Client: My target is a bacterial hydrogenase maturation protease, with this sequence: MSGEKIKKILIFGYGNVLRGDDGLGQMLSEKIEALRLEGVTCESDIQLEIEDSAIAAEHGIIVFADSSVDCKEPYEFTKLSPKESVSITSHSVAPEGILHLAGLCFNSSVQGYLLAIRGYEFNFFVDRISKQAEQNLNEAFEFLKGFISDNCEIHI
My starting design is an 88-residue minibinder: MSEREERRREKRRRFLVELMGEEELEIYEGLSDEELRERFIRKLREAAEAGDKVGVVRIIIIYAVMLSDKPREERERLLEELLEELNR

Predicted structure:
């Protein structure tokens, strides 16, 4: 007797959209949100905070989407392990810290992944991404759609 | 007032309500800084006496989150004072 469960997936894109390619994470989250996929929640913010562990804890999978100056092109996708956060007085938390807090505070076993998108131009007060970063974003978007399809038990 | 600041407050409330419930949170929101500190010292001592190491850490995190609107230096001072009292 086996039943398939629909997993709840959270896409959390972060970065400063006014710093050129640093907006890649938020843009990816917005592209996924526009698909209106059942079982998928999308969040966007400038940074991750302790409080984001609560929404993370409500999902089976969280994918953190961010920009990177030095990951392999077009993107890198990595499974994360929980790690103790740097400081409880800081408002900013690393993705592994969110996973740690979700387990610690809410007894969650949420599985976390980092989708790092290669970026190139990070000038302040630039509210668009570079042409090369746009290509990487599109490839990450296609990848993430496939990942969601494989894990959500949804027919797209 | 900003849209981002409003979302941060919503996230904070969600986090706190999930951990302590809405009724308890509303009580804490009505306390002075000193009353809040005294309440959290009691909670920490009770958890420590019960050997609840995870509970001690959770209580500290909750207190830190409740201080989120304070300047960083004040948050650090208040957290240090809490931890000093626990170790007496």
What is the site like?

Consultant: It combines an acidic stretch, including D45, E49, E51 and E58, with nonpolar surface at I50, A54, I88, C105 and F106. Binder helix 1 runs along the acids and reaches target F106, while helices 4 and 5 meet the loop around target I88. All structures and binding effects here are computed rather than measured. Each candidate is compared with the parent, the best design so far.

Client: I'm curious whether the swap R14F leaves the target bound more firmly.

Consultant: Yes, more firmly in the prediction, so it is kept. In helix 1, arginine pairs with target E58 and touches I55. Phenylalanine gives up the salt bridge but lies against both residues and A54, suggesting that this spot rewards broader packing.

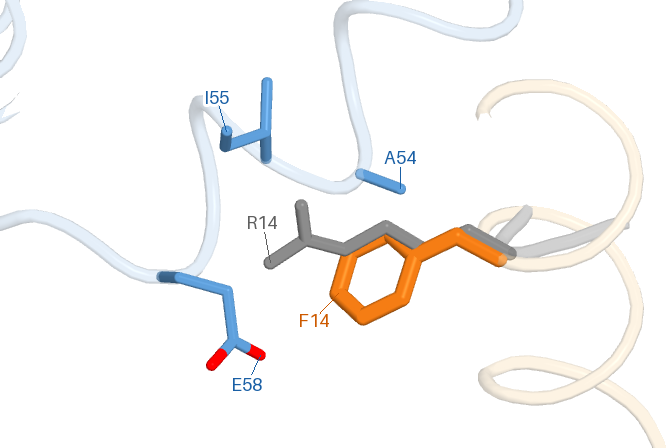
R14F beside target A54, I55 and E58, with the old side chain gray, the new one orange and target residues blue. In every panel, a dashed line is a polar contact in that particular model; some don't hold up in repeat predictions, and the text doesn't count them.

Client: Does E18K/R72P bind more tightly or more loosely than the parent?

Consultant: More tightly, as modelled, and both swaps carry forward. Binder E18 sits near the like-charged target E58; lysine turns that likely repulsion into a salt bridge and still touches target F106. In helix 5, P72 rests against target H91, so either swap could contribute.

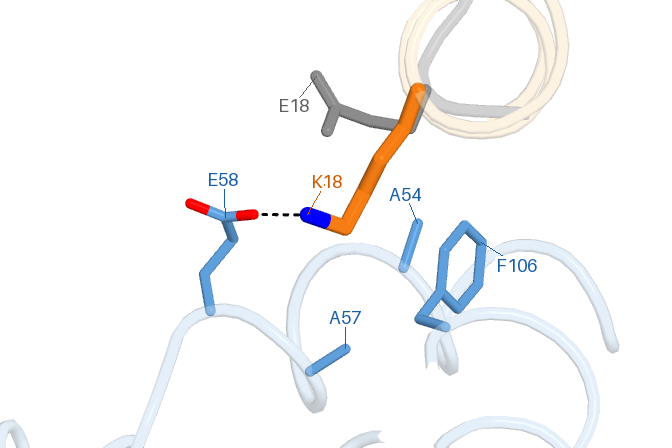
E18K with target A54, A57, E58 and F106.

Client: What's the binding outcome of R8M/I60Y?

Consultant: A large predicted reduction. Methionine packs against target E49, and the helix 4 tyrosine against I88, both previously just grazed. However, binder R7 loses its salt bridge to target E43, and binder R58 its hydrogen bond to the target L104 backbone. Those losses may outweigh the added packing.

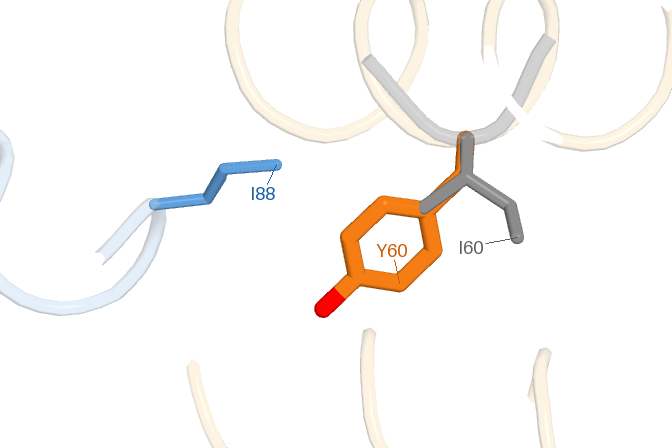
I60Y with target I88.

Client: How does R8Q/I61V look for binding?

Consultant: Unremarkable, with predicted binding about unchanged, so the parent stays. Glutamine hydrogen-bonds to target D45 and E49, while position 61 in helix 4 trades target C105 for L101. The new bonds bring this candidate no evident net gain.

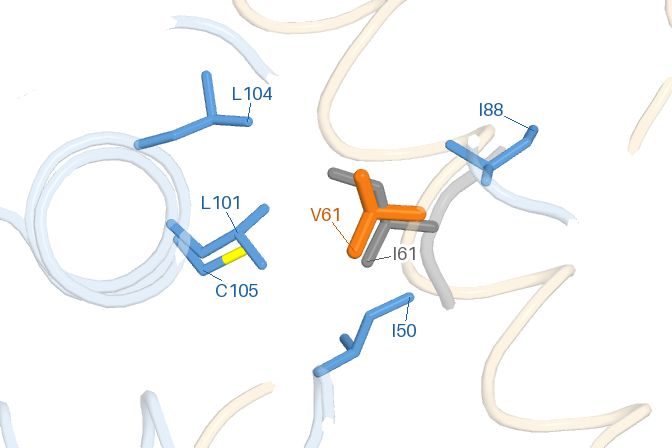
I61V among target I50, I88, L101, L104 and C105.

Client: Is R4I/K18M favorable or unfavorable for binding?

Consultant: Unfavorable, by prediction. Binder R4, early in helix 1, pairs with target D45 and touches I46, whereas isoleucine finds no lasting contact. M18 packs against target A54, E58 and F106 but has no charge. Losing two salt bridges plausibly explains the decline.

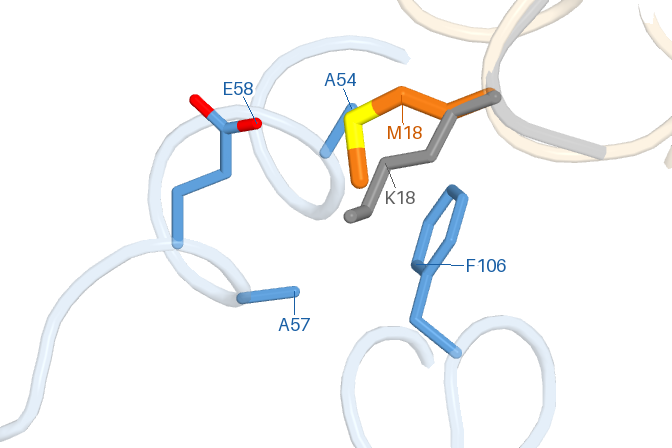
K18M with target A54, A57, E58 and F106.

Client: Is the K18L/L79T candidate a better binder than the parent?

Consultant: No, it's predicted to be far poorer. Leucine keeps the contact with target F106 but forfeits the E58 salt bridge. In helix 5, threonine contacts target I88, yet it is more polar and less helix-friendly than leucine. Either swap could be costly.

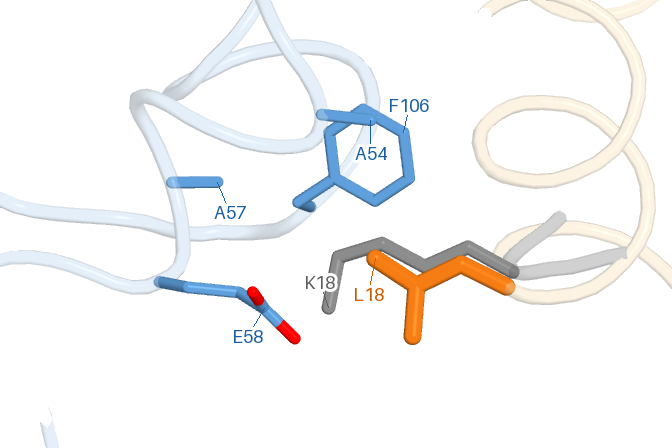
K18L with target A54, A57, E58 and F106.

Client: Does F15Y/V57F hold the target more firmly than the parent does?

Consultant: No, far less firmly in the prediction, which yields no reliable bound arrangement. In the parent, F15 nestles among target I50, E51, A54 and F106, and V57 in helix 4 touches target L104. The added hydroxyl or the bulkier residue 57 may not fit.

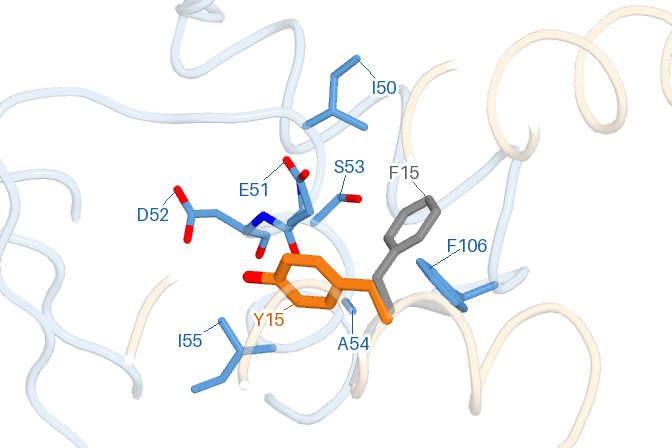
F15Y, laid onto the parent's pose, with target I50, E51, A54 and F106.

Client: Would L19M/I60K bind more tightly or more loosely?

Consultant: More tightly, as computed, making it the new parent. M19 in helix 1 touches target C105 and F106 as leucine does, and position 60 still only brushes target I88. The gain may arise nearby: binder R58 now hydrogen-bonds to the target C105 backbone, while binder I61 and L83 reach target L101 and I88, respectively.

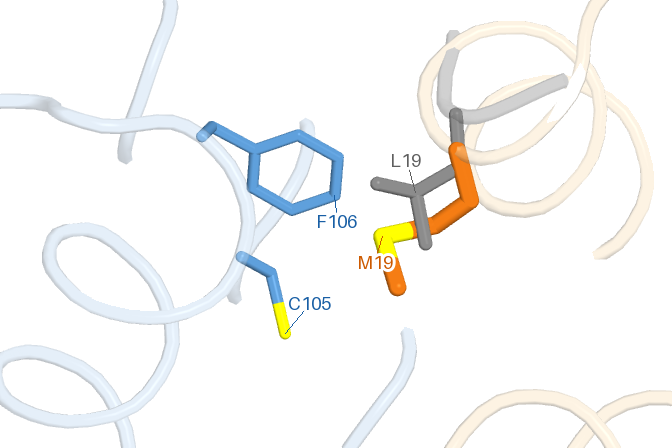
L19M with target C105 and F106.

Client: What does K18M/R75E do to binding?

Consultant: It reduces predicted binding. Methionine again sacrifices the salt bridge to target E58. In helix 5, R75 donates a hydrogen bond to the target I88 backbone, which glutamate cannot do, and binder L83 also loses contact with that residue. Both swaps may contribute.

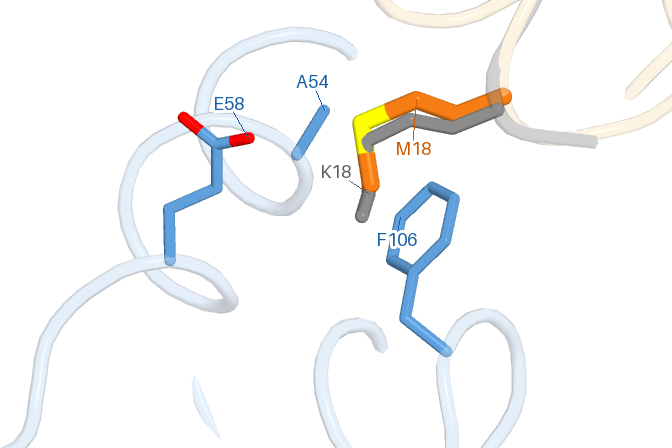
K18M with target A54, E58 and F106.

Client: How does F14H/L83R look?

Consultant: About level in the prediction, so neither swap is kept. Histidine preserves packing against target A54 and hydrogen-bonds to E58, so another flat ring may serve here. Arginine exchanges leucine's contact with target I88 for a light touch on T89.

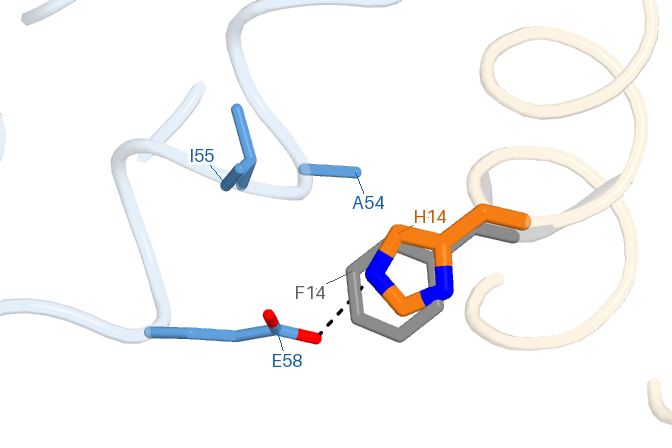
F14H with target A54, I55 and E58.

Client: Tell me whether K60R/A64D is favorable for binding.

Consultant: Unfavorable, as modelled. Position 60 still skims target I88, while aspartate in helix 4 brings a charge near the nonpolar target I50 and I88, probably a poor match. Hydrogen bonds from binder S68 to target E51 and from binder R75 to the target I88 backbone also disappear.

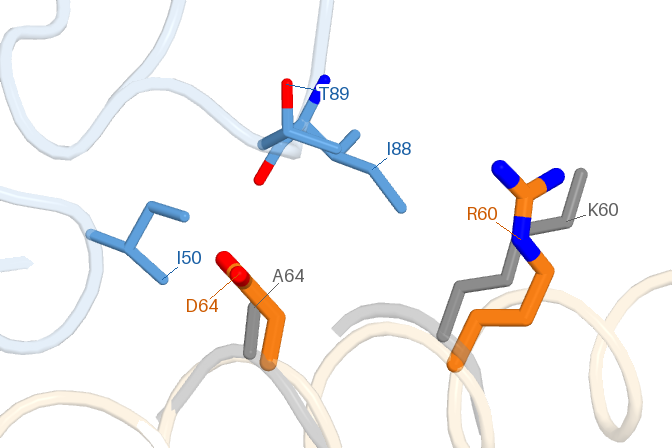
K60R/A64D with target I50, I88 and T89.

Client: Is the F15K/L79I version a better binder?

Consultant: No, it's expected to be much poorer, and it cannot be placed on the target with confidence. Lysine replaces the ring lying between target I50, A54 and F106 with a flexible, charged chain. That seems the likelier cause, although binder L79, which rests against target I88 and T89, changes too.

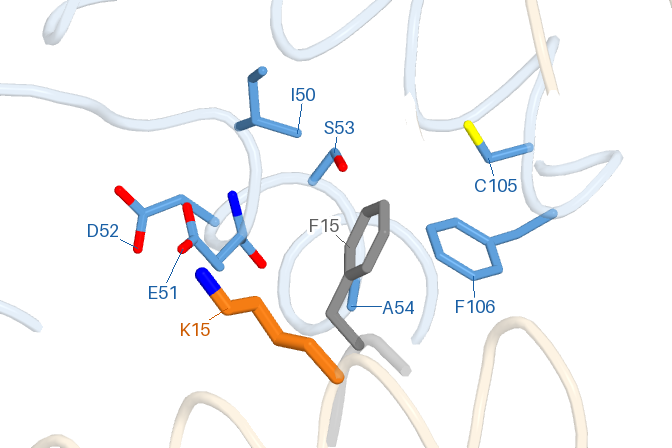
F15K, laid onto the parent's pose, with target I50, E51, A54 and F106.

Client: I wonder whether R58M leaves the target more firmly bound.

Consultant: No, less firmly, by prediction. This helix 4 arginine hydrogen-bonds to the target C105 backbone. Methionine instead leans on target L104, which binder V57 stops touching. As a lone swap, it suggests that nonpolar contact here cannot replace that bond.

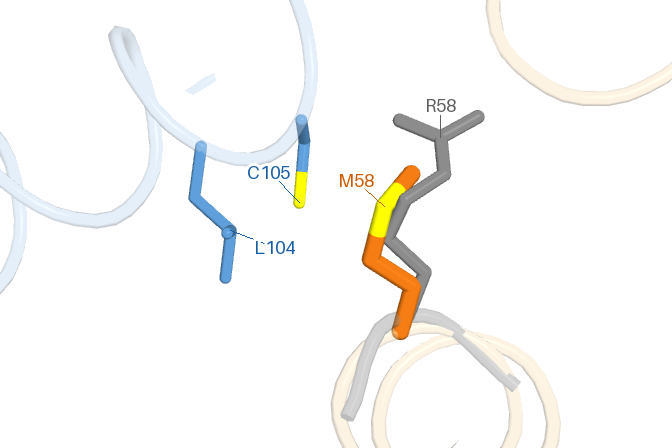
R58M with target L104 and C105.

Client: Is binding tighter or looser with M19F/V65R?

Consultant: Looser, as computed. F19 keeps target F106 but loses C105. In helix 4, R65 retains valine's contact with target I50, pairs with E51 and bonds to the I88 and S90 backbones. Binder S68 and R75 lose their hydrogen bonds, though, so arginine may merely displace existing partners.

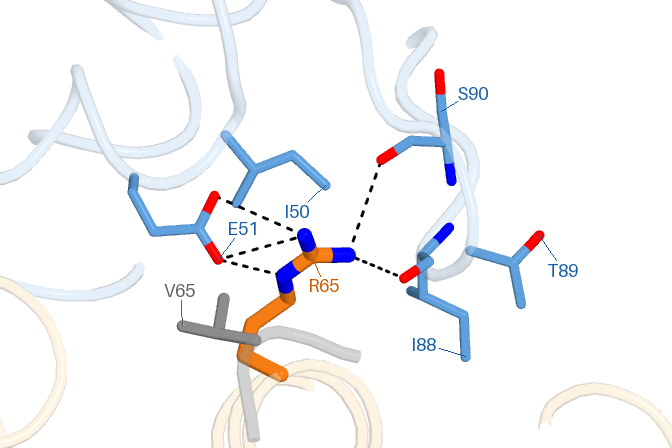
V65R with target I50, E51, I88, T89 and S90.

Client: What's the outcome of R4Y/A64F?

Consultant: A predicted reduction in binding. Tyrosine loses arginine's salt bridge to target D45. F64 reaches target I50 and T89, but binder I61 shifts from target L101 and C105 to I88, perhaps crowded by the ring.

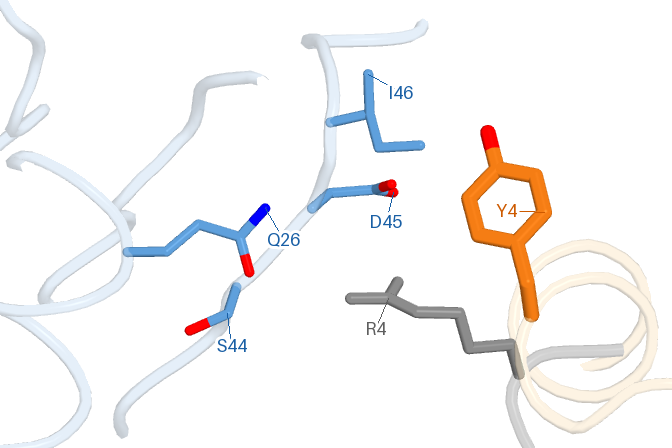
R4Y with target Q26, S44, D45 and I46.

Client: How does I61V/S68A look for binding?

Consultant: Promising: predicted binding improves, and both swaps stay. Valine keeps target L101 and trades C105 for I50. Alanine gives up serine's hydrogen bond to target E51, while binder R8 gains contacts with target D45, Q47 and E49, and binder R7 and K11 lose salt bridges. Since I61V is neutral alongside R8Q in an earlier parent, the benefit may depend on S68A or the changed surroundings.

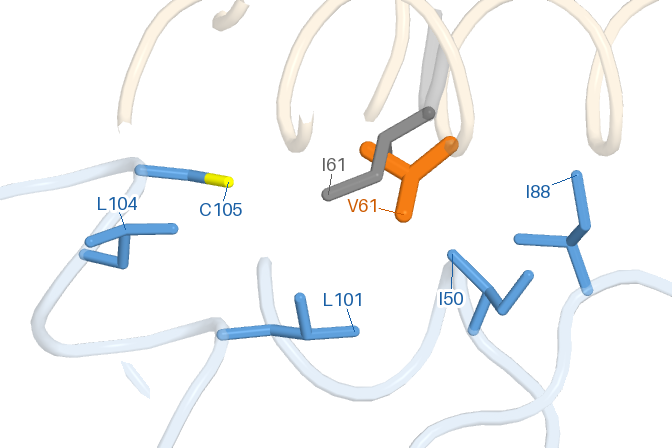
I61V among target I50, I88, L101, L104 and C105.

Client: Which design is best overall?

Consultant: The one carrying R14F/E18K/L19M/I60K/I61V/S68A/R72P. It is predicted to bind far better than the start, with a confidently modelled interface.
Its sequence is: MSEREERRREKRRFFLVKMMGEEELEIYEGLSDEELRERFIRKLREAAEAGDKVGVVRIKVIYAVMLADKPPEERERLLEELLEELNR

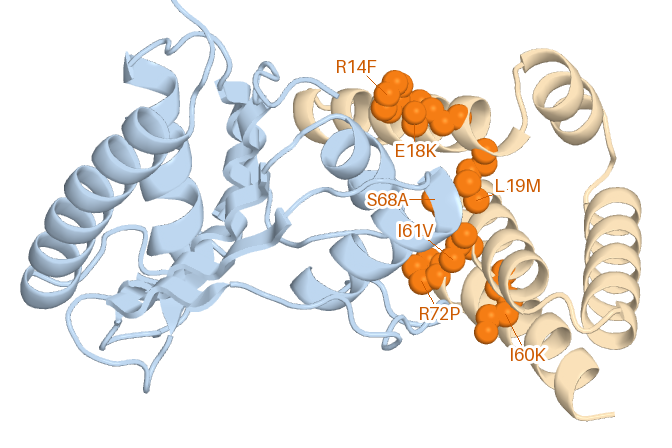
The final complex, with the target pale blue, the binder pale orange and side chains that differ from the start as orange spheres.

Client: What does this target want from a binder?

Consultant: The predictions favor positive side chains along helix 1, with R4, R8, K11 and R12 facing the target's acids and K18 paired with target E58. Among them belong a ring at 14, phenylalanine at 15 and methionine at 19, covering target I50, A54, C105 and F106. In helix 4 they favor R58 for its backbone hydrogen bond and compact nonpolar residues at 57, 61, 64 and 65, with helix 5 leucines 79 and 83 against target I88.

They disfavor removing the positive charge at 4, 18 or 58, tyrosine or lysine at 15, and bulk or charge at 64 and 65. Most of those swaps come in pairs, so the evidence for individual positions is firmest at 14 and 58.